Client: Which surface of the target, a bacterial DUF86 domain-containing protein, does this nanobody cover?

Consultant: A mostly helical patch, where methionine, leucine and isoleucine side chains lie beside charged ones. Every structure and binding outcome here is computed rather than measured.

Client: The target sequence is: MRDYKLYLSDILESAKKILDYTKNITYDEFMLDSKTIDAVVRNLEIIGEAANKIPEKITALYPEIPWRSMIGMRNLLVHEYFGVSIKIIWETIKRDIPDLIKKIENINL

The starting nanobody, numbered sequentially along its chain, is: QVQLVESGGGLVQPGRSLRLSCAASGYDISFSSVAWYRQAPGKQRELVASIYPLEGTYYADSVKGRFTISRDNGKNTVYLQMNSLKPEDTAVYYCNVIIEDYWGQGTQVTVSS

The two are predicted to dock like this:
């Protein structure tokens, strides 16, 4: 049985990569940067895949973390990547990812 | 055709609660950024609360701790739970899908003795 803390570390690492890749860029710059968009999308998929592997007994301890939405975003991106609005991805980066990082770091184990 | 229909407004006494609903049709609000705005007569429309694709939230200082935004993707609906209502909360409340800039018709909330 794999330690769920490895999957938490994967989520944290990928979330930090997303912020690093989009540091100091504007939405207009982001929407024209297909390489950065692809890198962000890949890391959102990793986040959702890792979240899906964490047992329910563990996710129930941290209801403030949006486990189902993380998994759902990965599913959306896998099936509808080019149909997903770039602005939804941007709002996720700016509004959700920083708070997710804080929440995962608070687990600290 | 996209429609946002707000409901749950009404006349209530100070200190009471209301729950507003914003039901979407013709548009899937999963992973959308959705906001509640309010506009009192003679005032500018102001942002009250937002919910983002992974369910992060924002609240205006004037409502923080009293209002809670939430989403039920199964019902394609966003809610605004408004507790400890004050006369200053009196306004027409609108829901807005931020990216596509869809707006509902609004629902009146009146907080009065």
């Amino acid at each position: 049985m794999r330690d769920y803390k490895l999957y938490l570390s994967d989520i944290l690492e990928s979330a930090k990569k997303i912020l690093d890749y989009t540091k100091n860029i504007t939405y207009d710059e982001f929407m024209l940067d297909s390489k950065t968009i692809d890198a962000v999308v890949r890391n959102l998929e990793i986040i959702g895949e890792a979240a899906n592997k964490i047992p329910e007994k563990i996710t129930a301890l941290y209801p403030e973390i949006p486990w189902r939405s993380m998994i759902g975003m990965r599913n959306l991106l896998v099936h509808e990547y080019f149909g997903v609005s770039i602005k939804i991805i941007w709002e996720t980066i700016k509004r959700d990812i920083p708070d997710l990082i804080k929440k995962i770091e608070n687990i600290n184990l | 055709q996209v429609q946002l229909v707000e409901s749950g407004g009404g006349l209530v006494q100070p200190g009471r609660s209301l729950r507003l609903s914003c039901a979407a049709s013709g548009y899937d609000i999963s992973f959308s950024s959705v906001a509640w705005y309010r506009q009192a007569p003679g005032k500018q429309r102001e942002l009250v609360a937002s919910i983002y694709p992974l369910e992060g939230t924002y609240y205006a200082d004037s409502v923080k701790g009293r209002f809670t935004i939430s989403r039920d993707n199964g019902k394609n609906t966003v809610y605004l739970q408004m507790n400890s209502l004050k006369p200053e909360d009196t306004a027409v409340y609108y829901c807005n899908v931020i990216i596509e800039d869809y707006w509902g018709q609004g629902t009146q909330v009146t907080v009065s003795s």

How do they meet?

Consultant: In the binder's CDR1, F31 rests on target S69, G72, M73 and L76. In CDR2, Y52 lies against target R95, P53 against I88, E91 and T92, and L54 against S69, M70, M73, T92 and D96. The backbones of binder L54 and G56 hydrogen-bond to target D96, while binder E55 bonds to S69. In CDR3, I99 meets target K87 and I88.

Client: True or false: Y52F, P53T and I99L together strengthen predicted binding.

Consultant: False; it gets much weaker, so the start remains the best design so far. The binder loses a hydroxyl from the ring beside target R95, the rigid proline against I88, E91 and T92, and the isoleucine's shape beside K87. No reliable pose emerges, and the substitutions cannot be judged separately.

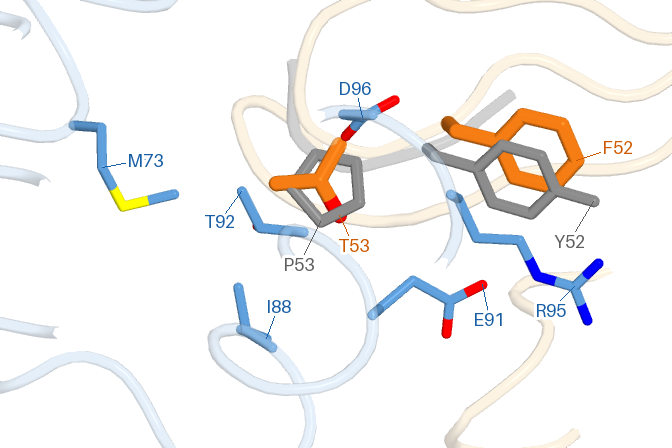
Binder P53T and Y52F near target I88, E91, T92 and R95, with old side chains gray, new ones orange and target residues blue. Each close-up shows one of several predicted models, with close polar atoms joined by dashes; the text goes by what most predictions agree on, which may be fewer bonds.

Client: How should the variant with E55G, Y58E and I99D rank against the start?

Consultant: Above it in predicted binding, and all three carry forward. In CDR2, binder Y58 has no consistent contact, whereas E58 forms a salt bridge with target R95. G55 gives up the hydrogen bond to target S69 and only grazes D96. Binder D99 keeps target I88 but loses K87. Adding an acid near an arginine and removing one near an aspartate both make electrostatic sense, but no single substitution can take the credit.

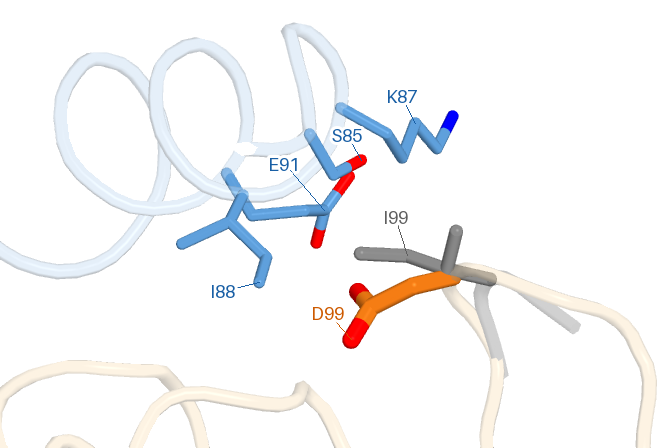
Binder I99D with target S85, K87, I88 and E91.

Client: Evaluate Y52D on that new design: better binder, worse, or equivalent?

Consultant: A far worse binder by prediction, so Y52 stays. The tyrosine lies along target R95, while the aspartate variant has no dependable pose. Although an acid might seem to suit arginine, this spot probably needs the ring's broad surface, and target E91 and D96 nearby may repel the charge.

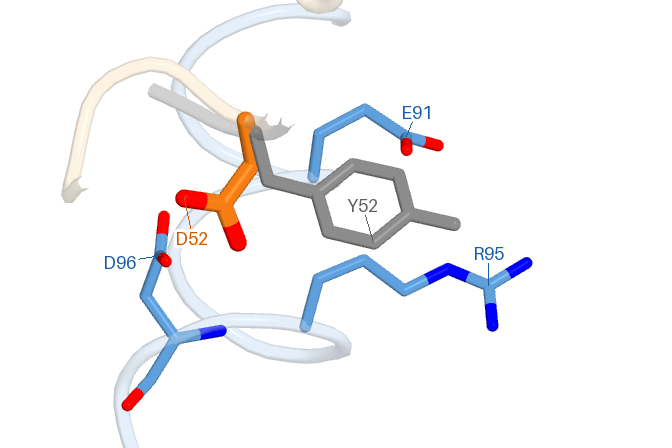
Binder Y52D laid onto the earlier design's pose, with target E91, R95 and D96.

Client: Is the variant with S33G, L54V and G55E better, worse, or the same?

Consultant: Much worse in the model, with no convincing placement, and it is dropped. Binder S33, in CDR1, only brushes target E91, but L54 reaches both M70 and M73. A shorter valine may leave a gap there, and E55 returns a negative charge near target D96. Either could contribute.

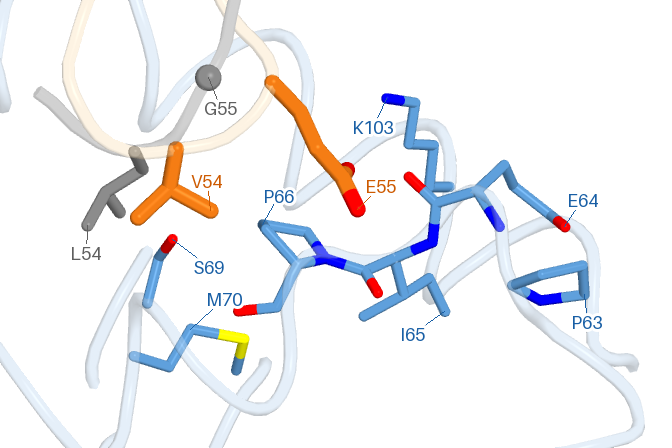
Binder L54V and G55E laid onto the earlier design's pose, with target P66, S69 and M70.

Client: Is E58L worse at binding than the best design so far?

Consultant: No, they are predicted to be comparable, and E58 is kept. The glutamate pairs with target R95, while leucine makes no lasting contact. That salt bridge therefore seems dispensable, perhaps because pairing charges barely repays the cost of taking them out of water.

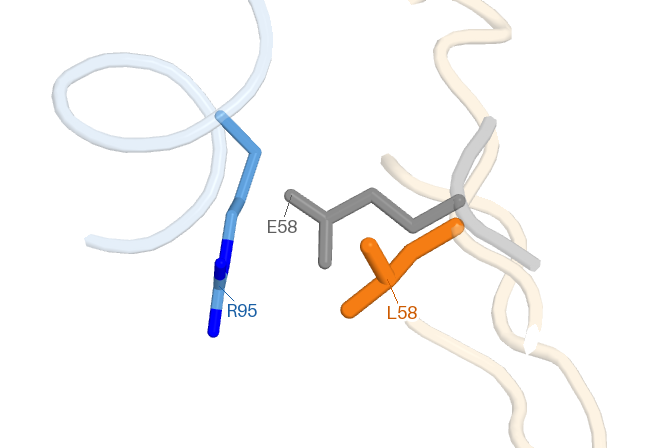
Binder E58L with target R95.

Client: Is the effect of the binder's D99E on affinity positive, negative, or null?

Consultant: Positive in the prediction, making this the best design so far. Aspartate rests only on target I88, whereas glutamate lies against K87, I88 and E91. The charge is unchanged and no salt bridge appears, so the extra methylene probably helps by extending the side chain across this surface.

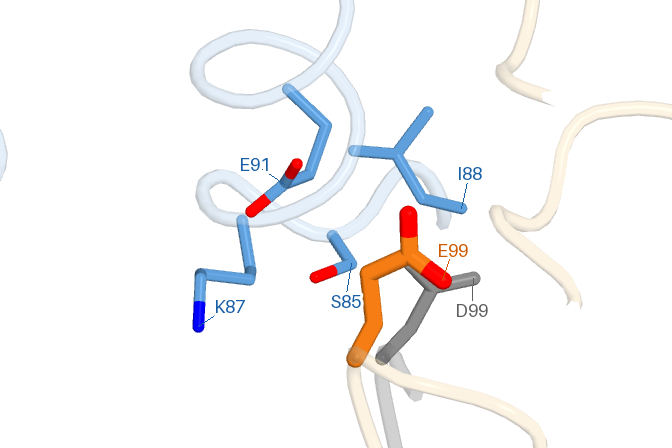
Binder D99E with target S85, K87, I88 and E91.

Client: True or false: F31S, Y52K and E99W strengthen binding.

Consultant: False; predicted binding falls sharply, and none is retained. The binder loses the ring over target M73 and L76, puts a positive charge where tyrosine meets R95, and brings a bulky indole toward K87 and I88. Each could do harm, but without a trustworthy pose the cause stays open.

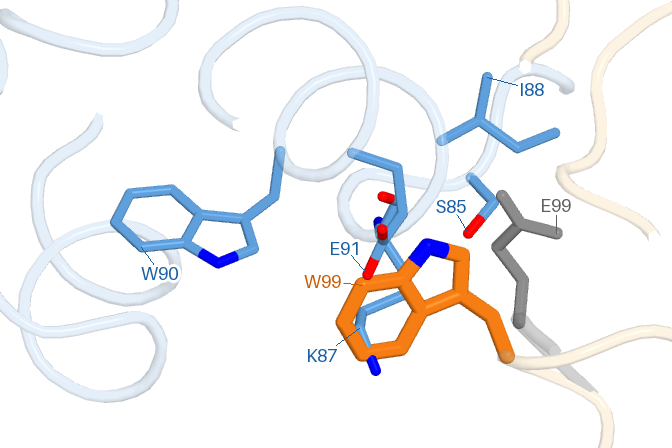
Binder E99W laid onto the earlier design's pose, with target K87, I88, W90 and E91.

Client: Where does E58D rank against the best design so far?

Consultant: About level in computed binding, so E58 remains. Both acids form the salt bridge with target R95. Given that leucine is also tolerated, this binder position appears fairly indifferent to length and charge.

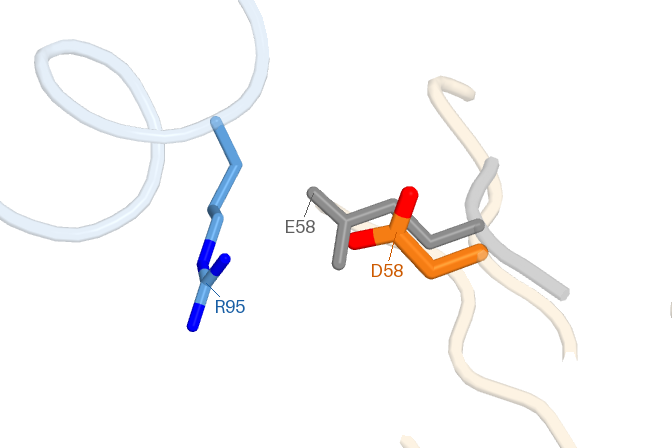
Binder E58D with target R95.

Client: Evaluate L54F: better binder, worse, or equivalent?

Consultant: A much worse predicted binder, and L54 stays. Phenylalanine keeps the leucine's contacts with target S69, M70, M73, T92 and D96, preserves the backbone hydrogen bond, and adds P66. Those contacts do not explain the drop. The rigid ring may fit poorly in a space that suits leucine, so touching more of the target need not help.

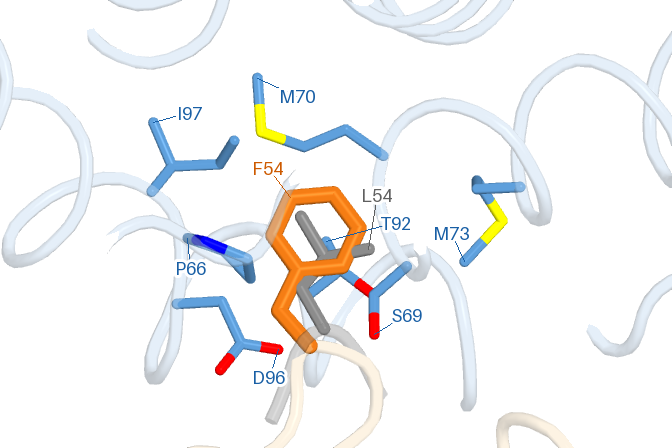
Binder L54F with target P66, S69, M70, M73, T92 and D96.

Client: Do F31Q, S32Y and E99R make it better, worse, or the same?

Consultant: Far worse, as modelled, with no settled pose, and the variant is discarded. A polar glutamine replaces the ring on target M73 and L76. Tyrosine adds bulk in CDR1 where serine just skims target I88, and arginine brings positive charge toward K87. Lost hydrophobic contact, crowding and repulsion are all plausible.

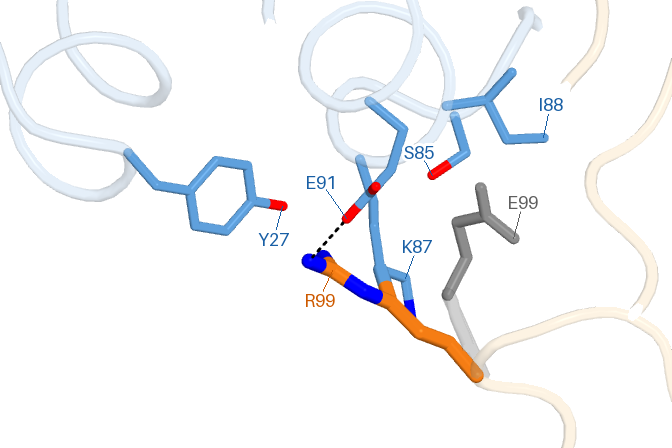
Binder E99R with target S85, K87, I88 and E91.

Client: Is the variant with Y52S, P53L and I98L worse at binding?

Consultant: Yes, predicted to be much worse, so it is set aside. Binder I98, in CDR3, has only a glancing contact with target E91. The other substitutions remove the ring beside R95 and the proline against I88 and T92, which may also hold CDR2 in shape. I suspect those more, though no firm pose is available to check.

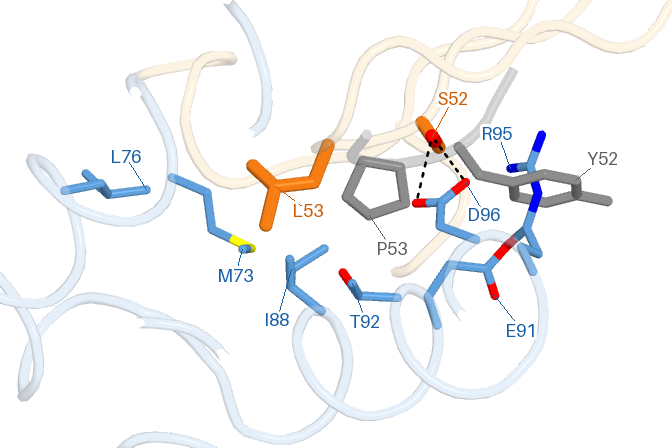
Binder P53L and Y52S with target I88, E91, T92 and R95.

Client: Is the effect of G56S positive, negative, or null?

Consultant: Positive for predicted affinity, and it joins the best design so far. Glycine offers only a backbone hydrogen bond to target D96. Serine keeps it, nestles against target D96 and D99, and hydrogen-bonds to both through its side chain. Elsewhere in the binder, G55 gains a backbone bond to D96, and E58 now also presses against R95. A small side chain seems to seat the loop more snugly.

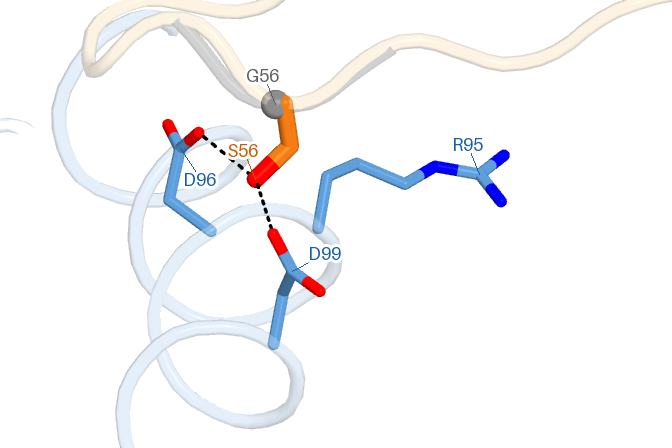
Binder G56S with target R95, D96 and D99.

Client: True or false: Y52D, L54V and S56Y strengthen binding.

Consultant: False; computed binding is far weaker, no credible pose is found, and nothing carries forward. Y52D, beside target R95, is already damaging alone in the earlier design and could suffice here. That leaves us unable to judge valine against the target's methionines, or a large tyrosine against its D96 and D99.

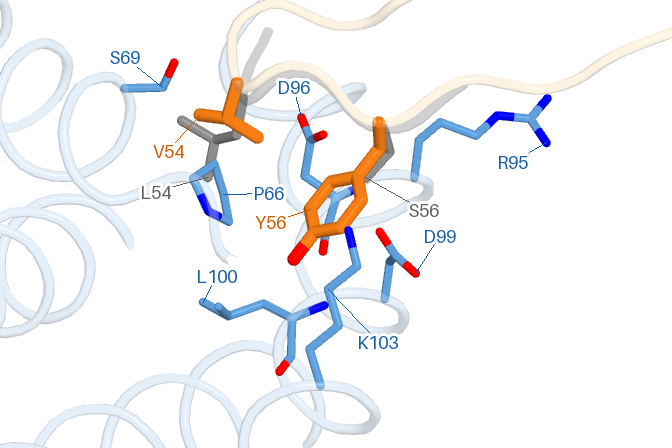
Binder L54V and S56Y laid onto the earlier design's pose, with target S69, R95, D96 and D99.

Client: How does the variant with Y52L, I98P and E99D rank?

Consultant: Far below the best design so far in the prediction, so it is not kept. Binder L52 still lies against target R95, but P98 loses the light touch on E91, and the binder's D99 barely reaches K87, where glutamate covers K87, I88 and E91. That shortening undoes an earlier gain, though the missing ring or a proline distorting CDR3 may add to the loss.

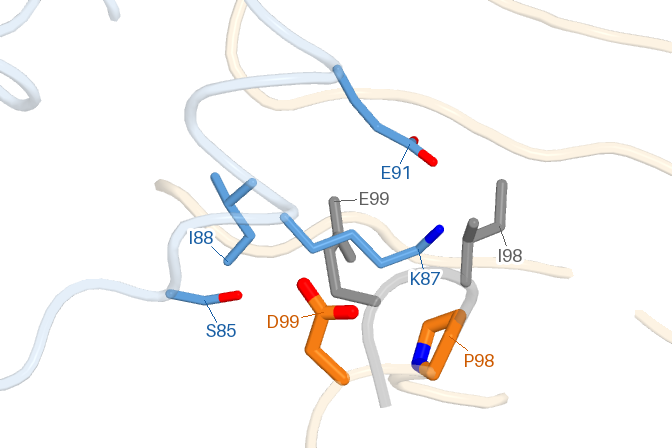
Binder E99D and I98P with target S85, K87, I88 and E91.

Client: Evaluate S56A: better binder, worse, or equivalent?

Consultant: Roughly equivalent by prediction, and S56 stays. Alanine loses the side-chain hydrogen bonds to target D96 and D99, yet still fits against both and keeps the backbone bond to D96. Serine's advantage over glycine thus probably comes from filling a little space or restraining the loop, more than from its hydroxyl.

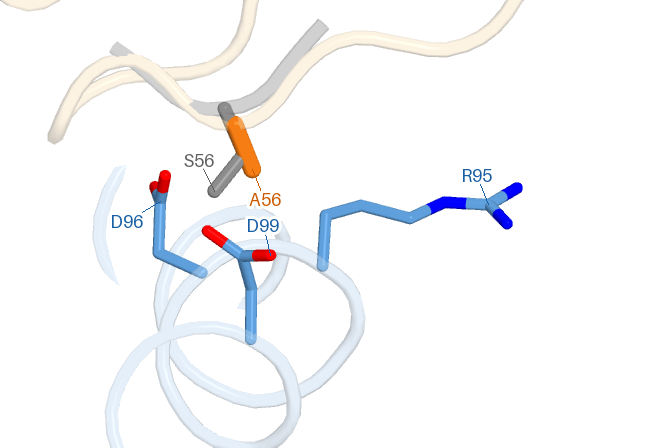
Binder S56A with target R95, D96 and D99.

Client: With S32A, L54D and G55S, is binding better, worse, or the same?

Consultant: Much worse in the model, which finds no secure pose. Binder S32 only grazes target I88, and G55 bonds to D96 through its backbone, perhaps in a conformation that favors glycine. L54D is the likeliest culprit, putting a charge between the target's methionines and D96, but it is not tested alone.

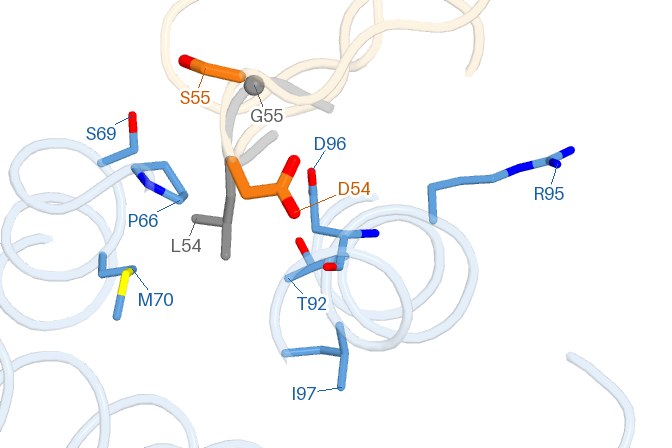
Binder L54D and G55S laid onto the earlier design's pose, with target S69, M70, T92 and D96.

Client: Which design is best overall?

Consultant: The one carrying E55G, G56S, Y58E and I99E relative to the start. Its predicted binding is far better, and its modelled interface is confident.

Its sequence is: QVQLVESGGGLVQPGRSLRLSCAASGYDISFSSVAWYRQAPGKQRELVASIYPLGSTEYADSVKGRFTISRDNGKNTVYLQMNSLKPEDTAVYYCNVIEEDYWGQGTQVTVSS

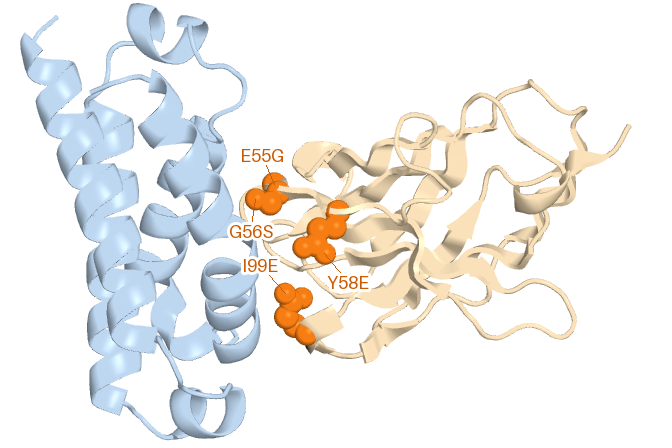
The whole final complex, target pale blue and binder pale orange, with side chains that differ from the start as orange spheres.

Client: What does this target want from a binder?

Consultant: The predictions favor a hydrophobic center, with binder L54 against target M70 and M73, F31 over M73 and L76, P53 on I88 and T92, and Y52 along R95. The evidence is most direct for Y52 and L54, since F31 and P53 change only alongside other residues.

Around that center, they favor a CDR2 backbone that hydrogen-bonds to target D96, with glycine at binder position 55 and a small serine or alanine at 56. At binder position 99, glutamate is preferred to aspartate for covering target K87, I88 and E91. Position 58 accepts either acid or leucine. They argue against aspartate at 52, phenylalanine at 54, and combined substitutions that strip away the central hydrophobic side chains.